The target is a bacterial phage tail protein.

Target sequence: MSMNGSNLLILANVGTPETPAYQVVGCQRGATIDEQTAEIDASCKSSRNKRVLPGRYSSSISLDGLYVPDDAAFQALRDANRNGELVLIAREEFGEVLETANCLVTAMPQAFPDQDVATISVSLTVDDGWTVVGS

Starting minibinder: SKAEKRKFKIALLKGLKESLEAYRKLLEKARKNEGKPGGKEAVKMVEENVEILERFISLLENILRAEQ

Predicted complex (target, then binder):
Amino acid sequence: MSMNGSNLLILANVGTPETPAYQVVGCQRGATIDEQTAEIDASCKSSRNKRVLPGRYSSSISLDGLYVPDDAAFQALRDANRNGELVLIAREEFGEVLETANCLVTAMPQAFPDQDVATISVSLTVDDGWTVVGS
Amino acid sequence: SKAEKRKFKIALLKGLKESLEAYRKLLEKARKNEGKPGGKEAVKMVEENVEILERFISLLENILRAEQ
């Protein structure tokens, strides 16, 4: 892959919920945030036109990269996954988007190639939406 | 509030700088293993990520300075 042109960086809280301390999860090669709103059909029998209302909002995060030794953020995700606890996640998009969310870690595969650097992949589901910092 | 946003950015900048230190240590280890299968590709990926993180840090520093 060419240099990642993504404006997105994913950080995990390694502090407390009351006094967060965010660190980057691994050596991120790529990260995506998916956001969706379901449609609720509000059509009337007397109209040929479809009408819609907004349904539930959902969001998920996918990231991959290299394992960083002594990675406190990665360990926080592993602990949360093993304990069934949510973890506070921050996203930064080059100074414009400062948002946080409590997230459930849904998958954390690791690959150890025969000779070399471990890879990581993390999937998360956002619980109860994103919060804009300072809103 | 503006104060809350600024405090968050300062904490974020501190965390990014700590992550940058960790990336540089990873880069050092990756270079020692460059000759192994996949080693050159790993070095390149870490180098690219160091550069990306430096850009994030620089931009955030500029934003914080502009707020003064």

All structures and effects described here come from computational prediction, and none has been confirmed by experiment.

## Mutant 1

The binder substitutions F8L, A42Y and I52L are predicted to be damaging relative to the starting design, the initial reference. There, binder Phe8 lies against target Tyr22, Leu98, Thr100 and Val133, a largely nonpolar patch that leucine may fill less well. The mutant cannot be placed reliably on the target, so the cause remains open.

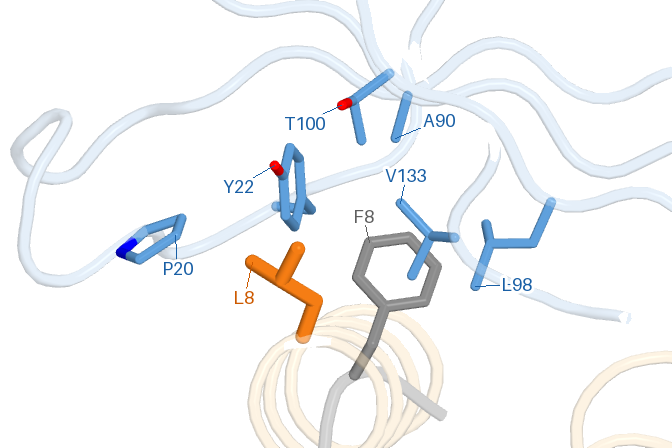
F8L, with the old side chain in gray, the new in orange and target residues including Tyr22, Leu98 and Val133 in blue. Dashes in these pictures mark polar contacts in a single prediction; the text counts only contacts that most of the models share.

## Mutant 2

Combining F8L with E48R and R55F is also predicted to be harmful. Binder Glu48 only grazes the target's N-terminus, and binder Arg55 brushes target Phe94. Again no dependable complex emerges, and suspicion falls on the shared F8L, without proof.

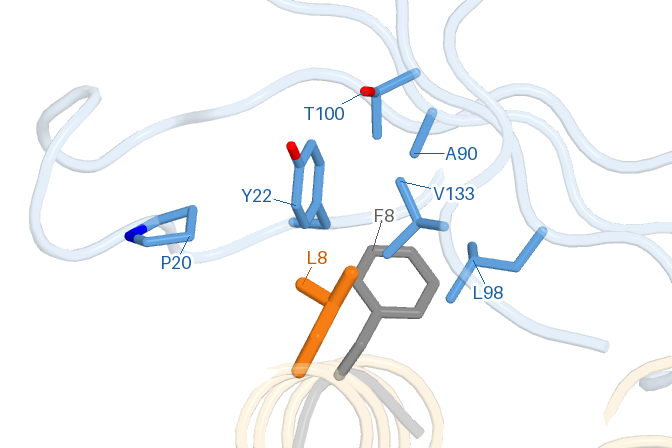
F8L among target Tyr22, Leu98, Thr100 and Val133.

## Mutant 3

L16Q, L53Y and L60M together are predicted to be damaging. These binder leucines touch the target only lightly, around its Leu9, Val24 and Glu92. They may also help hold the two binder helices together, but the mutant's placement is too uncertain to offer an explanation.

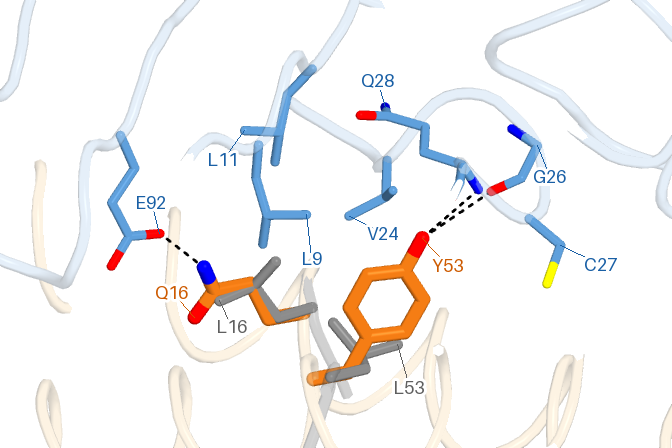
L53Y and L16Q near target Leu9, Leu11 and Val24.

## Mutant 4

N49F alone is predicted to be advantageous. Binder Asn49, in the second helix, rests against target Cys27, whereas phenylalanine also reaches target Leu9, Val24 and Gln28. The ring probably buries nonpolar strand surface that the small amide leaves uncovered. Although binder Tyr23 loses contact with target Val68, this mutant becomes the reference.

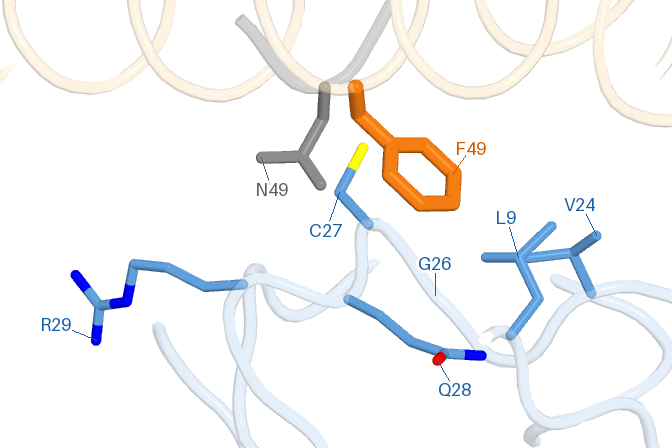
N49F beside target Leu9, Val24, Cys27 and Gln28.

## Mutant 5

The pair L12M and L59F is predicted to be harmful. Binder Leu12 spans target Leu11 and Tyr22, while methionine keeps only Leu11. Binder residue 59 meets target Phe94 in either form, so the lost Tyr22 contact is a plausible cause.

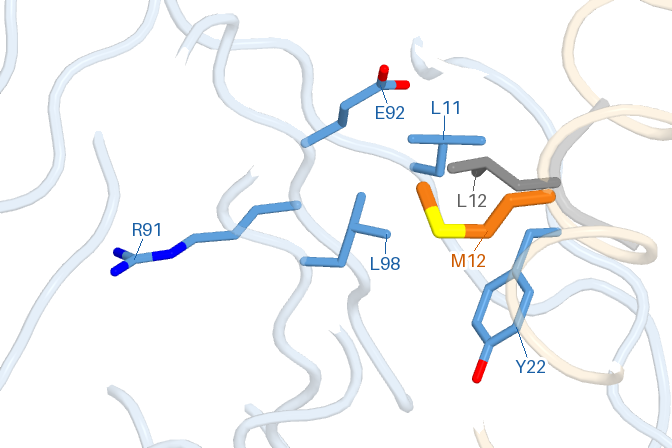
L12M near target Leu11 and Tyr22.

## Mutant 6

F8L with F56R is predicted to be damaging. Binder Arg56 retains the old ring's partners, adding a salt bridge to target Glu92 and a hydrogen bond to the backbone of target Asn7. Binder Leu8, however, gives up target Tyr22, Leu98 and Thr100 and keeps only Val133. That loss may outweigh the new polar bonds.

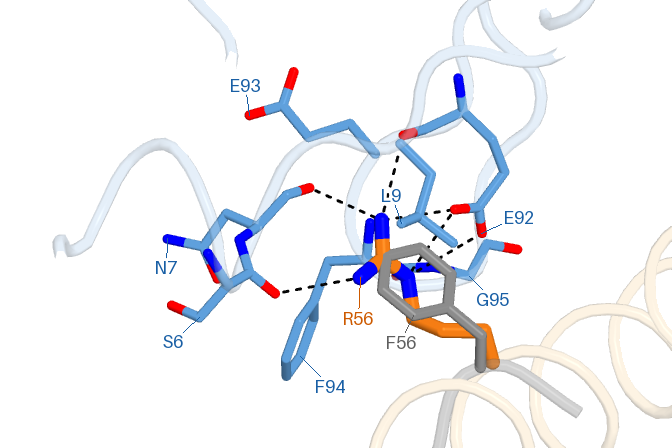
F56R among target Asn7, Leu9, Glu92 and Phe94.

## Mutant 7

A severely harmful effect is predicted for F8Y with L12P, and no credible bound arrangement is found. Proline lacks the backbone amide hydrogen that a helix needs, so it probably distorts the segment presenting binder residues 8 and 12 to target Tyr22.

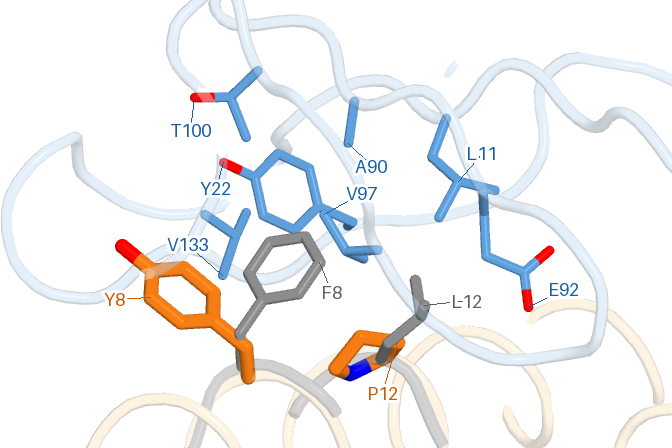
F8Y and L12P near target Leu11, Tyr22 and Val133.

## Mutant 8

E18K and L59K are jointly predicted to be helpful, and both enter the reference. Binder Lys18 loses the hydrogen bond that glutamate makes to target Gln23, while binder Lys59 stays against target Phe94. Elsewhere, binder Met45 gains target Val117 and binder Lys5 loses target Val133. These contacts do not clearly explain the gain, though a positive charge may suit nearby target Glu96.

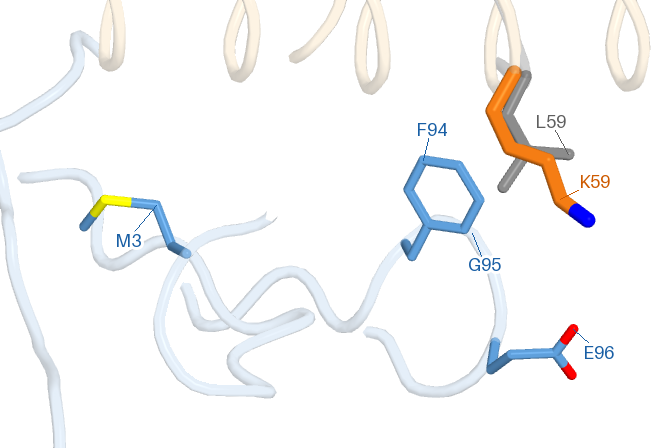
L59K beside target Phe94 and Glu96.

## Mutant 9

P37N with F56A is predicted to be tolerated, with no clear change, so the reference stands. Binder Ala56 keeps target Phe94 but loses Asn7, Leu8, Leu9 and Glu92. Meanwhile binder Asn37 settles against target Gln115, and binder Ile52 reaches target Leu9. Either such gains compensate, or the ring contributes less than its contacts suggest.

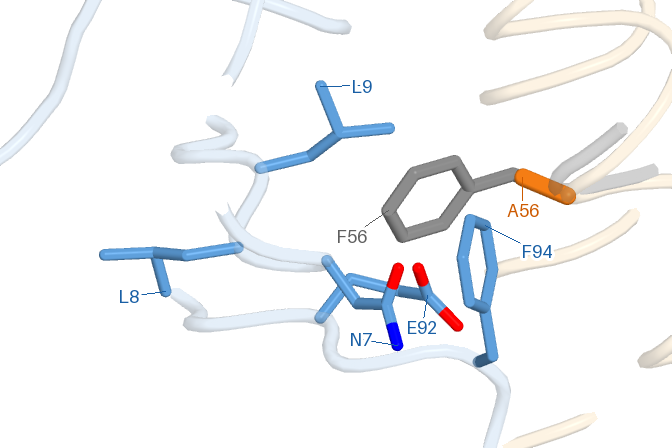
F56A near target Asn7, Leu9, Glu92 and Phe94.

## Mutant 10

The set A22M, Y23M and E34A is predicted to be advantageous and is carried forward. Binder Ala22 has no lasting contact, but methionine extends to target Val68 and Asp71. Binder Met23 keeps target Cys27 and Val68 while giving up tyrosine's hydrogen bonds to target Asp71 and the Gly26 backbone. Binder residue 34 stays clear of the interface. Flexible methionines may fit this target loop better, though their contributions cannot be separated.

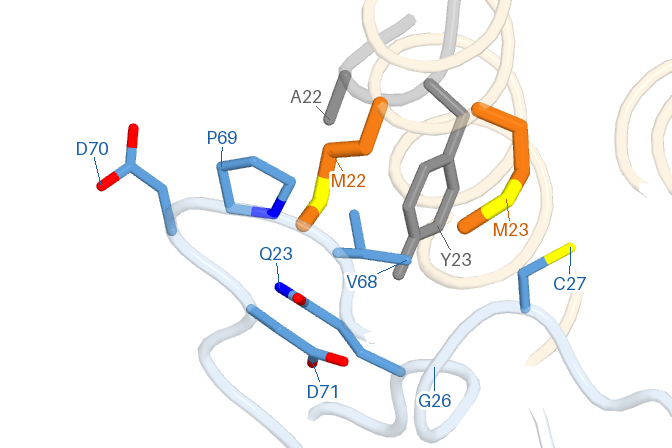
Y23M and A22M beside target Cys27, Val68 and Asp71.

## Mutant 11

K5Y with I63A is predicted to be harmful. Binder residue 5 trades target Gly134 for Leu98 and Val133, and binder Ala63 no longer reaches target Gly95. Binder Phe8 and Leu12 also lose target Ala90 and Tyr22, respectively, suggesting that the new ring may disturb its neighbors.

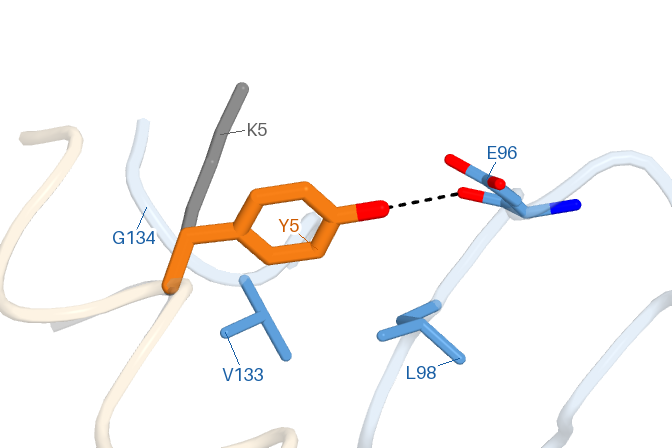
K5Y near target Leu98, Val133 and Gly134.

## Mutant 12

K5R, A11E and V43I are predicted to be harmless but bring no benefit, and none is retained. Binder Arg5 only skims target Val133 and Gly134, binder Glu11 grazes target Pro20, and binder Ile43 has no stable target partner. Their peripheral locations probably explain the indifference.

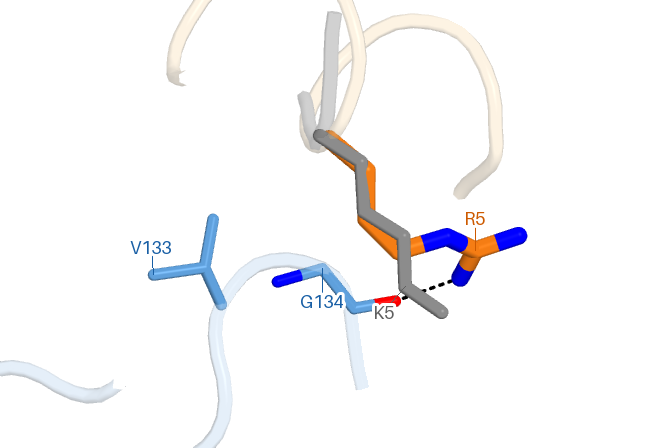
K5R beside target Val133 and Gly134.

## Mutant 13

Together, L26Q and L53A are predicted to be highly damaging. Binder Leu26 lightly touches target Cys27 and the loop around Val68, and binder Leu53 brushes target Leu9 and Val24. Such slight contacts hardly account for the result, and the mutant has no trustworthy placement. One or both leucines may instead support the binder's own fold.

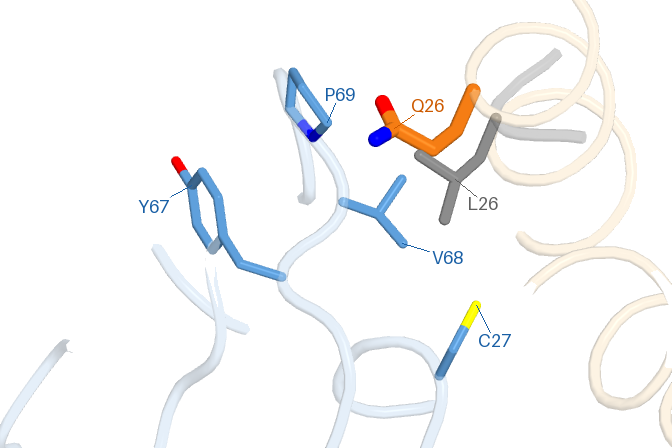
L26Q near target Cys27, Tyr67, Val68 and Pro69.

## Mutant 14

On its own, K5R is predicted to be tolerated, an essentially neutral change that leaves the reference in place. Binder Lys5 lies against target Gly134, while arginine hydrogen bonds to that residue's backbone and contacts target Val133. A bond at this edge may do little more than replace one to water.

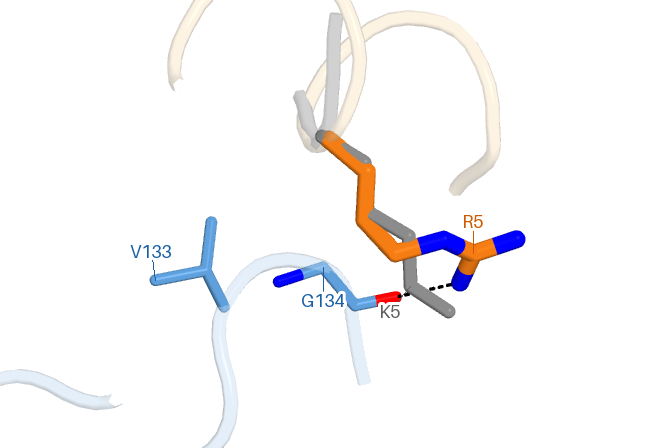
K5R with target Val133 and Gly134.

## Mutant 15

The combination of F8M, L12T and L16M is predicted to be harmful. Binder Met8 loses target Ala90 and Thr100, and the shorter binder Thr12 scarcely reaches target Leu11. Binder Met16 makes firmer contact with target Leu9, apparently too little to offset the thinner packing along the first helix.

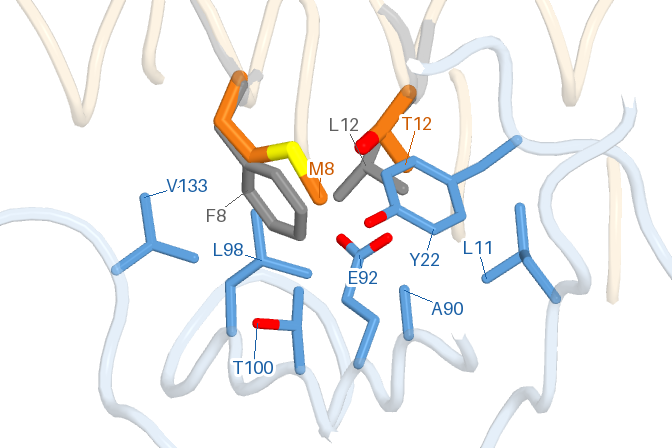
F8M and L12T among target Leu11, Tyr22, Leu98 and Thr100.

## Mutant 16

G15A with F49Y is predicted to be severely damaging, and the bound position becomes uncertain. Binder Gly15 sits close to target Tyr22 and Gln23, where even a methyl group might clash. Equally, the hydroxyl of binder Tyr49 might be buried without a partner near target Leu9 and Val24.

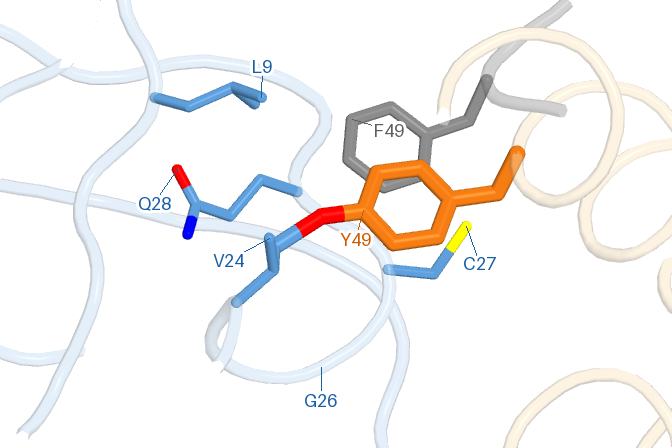
F49Y near target Leu9, Val24 and Cys27.

## Mutant 17

A harmful effect is predicted for F8Y with L26I. Binder Tyr8 keeps most of phenylalanine's partners but loses target Ala90, and binder Leu12 loses target Tyr22. Binder Ile26 comes to rest on target Val68. The hydroxyl may suit the nonpolar patch poorly, although the branched isoleucine could also strain the helix.

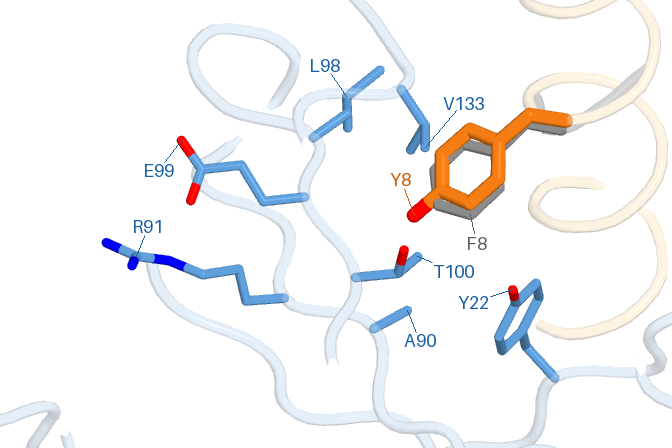
F8Y among target Tyr22, Ala90, Leu98 and Thr100.

## Mutant 18

R55Y and I63Y together are predicted to be damaging. Binder Tyr55 keeps target Phe94 and adds Met1, while binder Tyr63 keeps target Gly95 and hydrogen bonds to Glu96. Binder Phe56 loses target Asn7, but the contacts give no clear explanation. Removing a positive charge near this acidic stretch of the target may contribute.

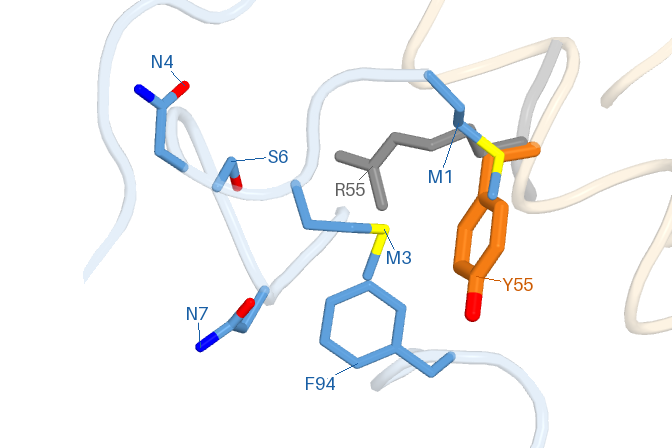
R55Y near target Met1, Asn7 and Phe94.

## Mutant 19

The single substitution F49L is predicted to be harmful. Binder Leu49 retains only target Cys27, losing Leu9, Val24 and Gln28, and so resembles the original asparagine in its reach. The site appears to need the breadth of a ring as well as nonpolar character.

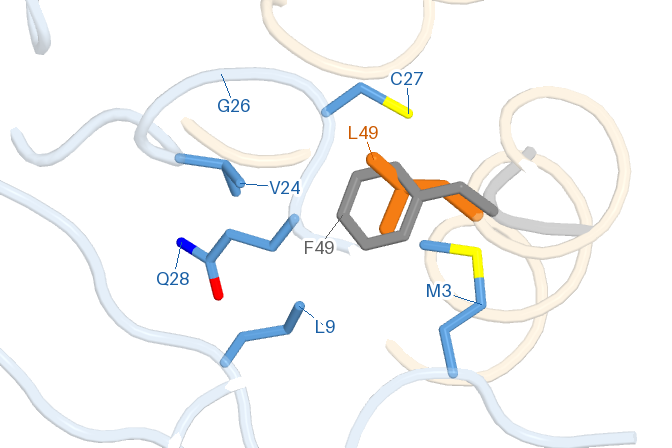
F49L beside target Leu9, Val24, Cys27 and Gln28.

## The resulting design

The best design is mutant 10, which carries E18K, A22M, Y23M, E34A, N49F and L59K. Its interface is modelled with confidence and predicted to be far better than the starting one.

Final sequence: SKAEKRKFKIALLKGLKKSLEMMRKLLEKARKNAGKPGGKEAVKMVEEFVEILERFISKLENILRAEQ

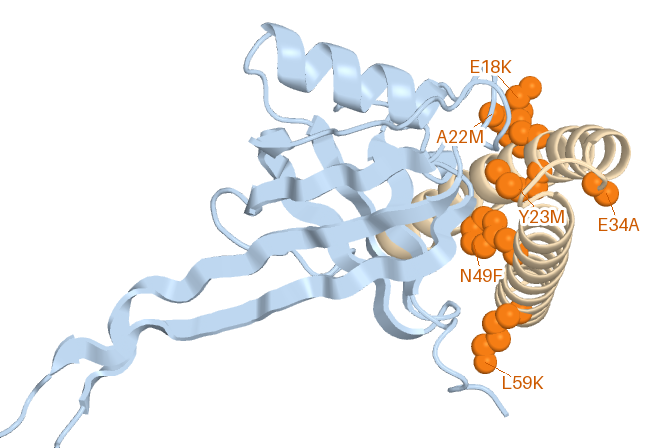
The whole final complex, with the target in pale blue, the binder in pale orange and side chains that differ from the start as orange spheres.

The predictions favor a binder that covers the target's nonpolar strand surfaces with well-fitted side chains. The clearest case is phenylalanine at binder position 49, which spans target Leu9, Val24, Cys27 and Gln28 and outperforms both asparagine and leucine. Binder Phe8 and Leu12 appear to form another anchor around target Tyr22. Every mutant altering either fares worse, though always with other substitutions present.

Around these anchors, combined substitutions favor methionines at binder positions 22 and 23, against target Val68, and lysines at 18 and 59. Binder Lys59 forms a salt bridge with target Glu96 in the final model. Binder position 5 accepts lysine or arginine, and position 56 accepts alanine, at least alongside P37N.

The predictions argue against proline in the first helix and, more tentatively, against shrinking the supporting binder leucines at 16, 26 and 53 or making them polar. They also discourage pairing a larger residue at binder position 15 with a hydroxyl at 49. Extra hydrogen bonds and aromatic rings at the rim bring no dependable predicted gain, so the fit of the central nonpolar residues comes first.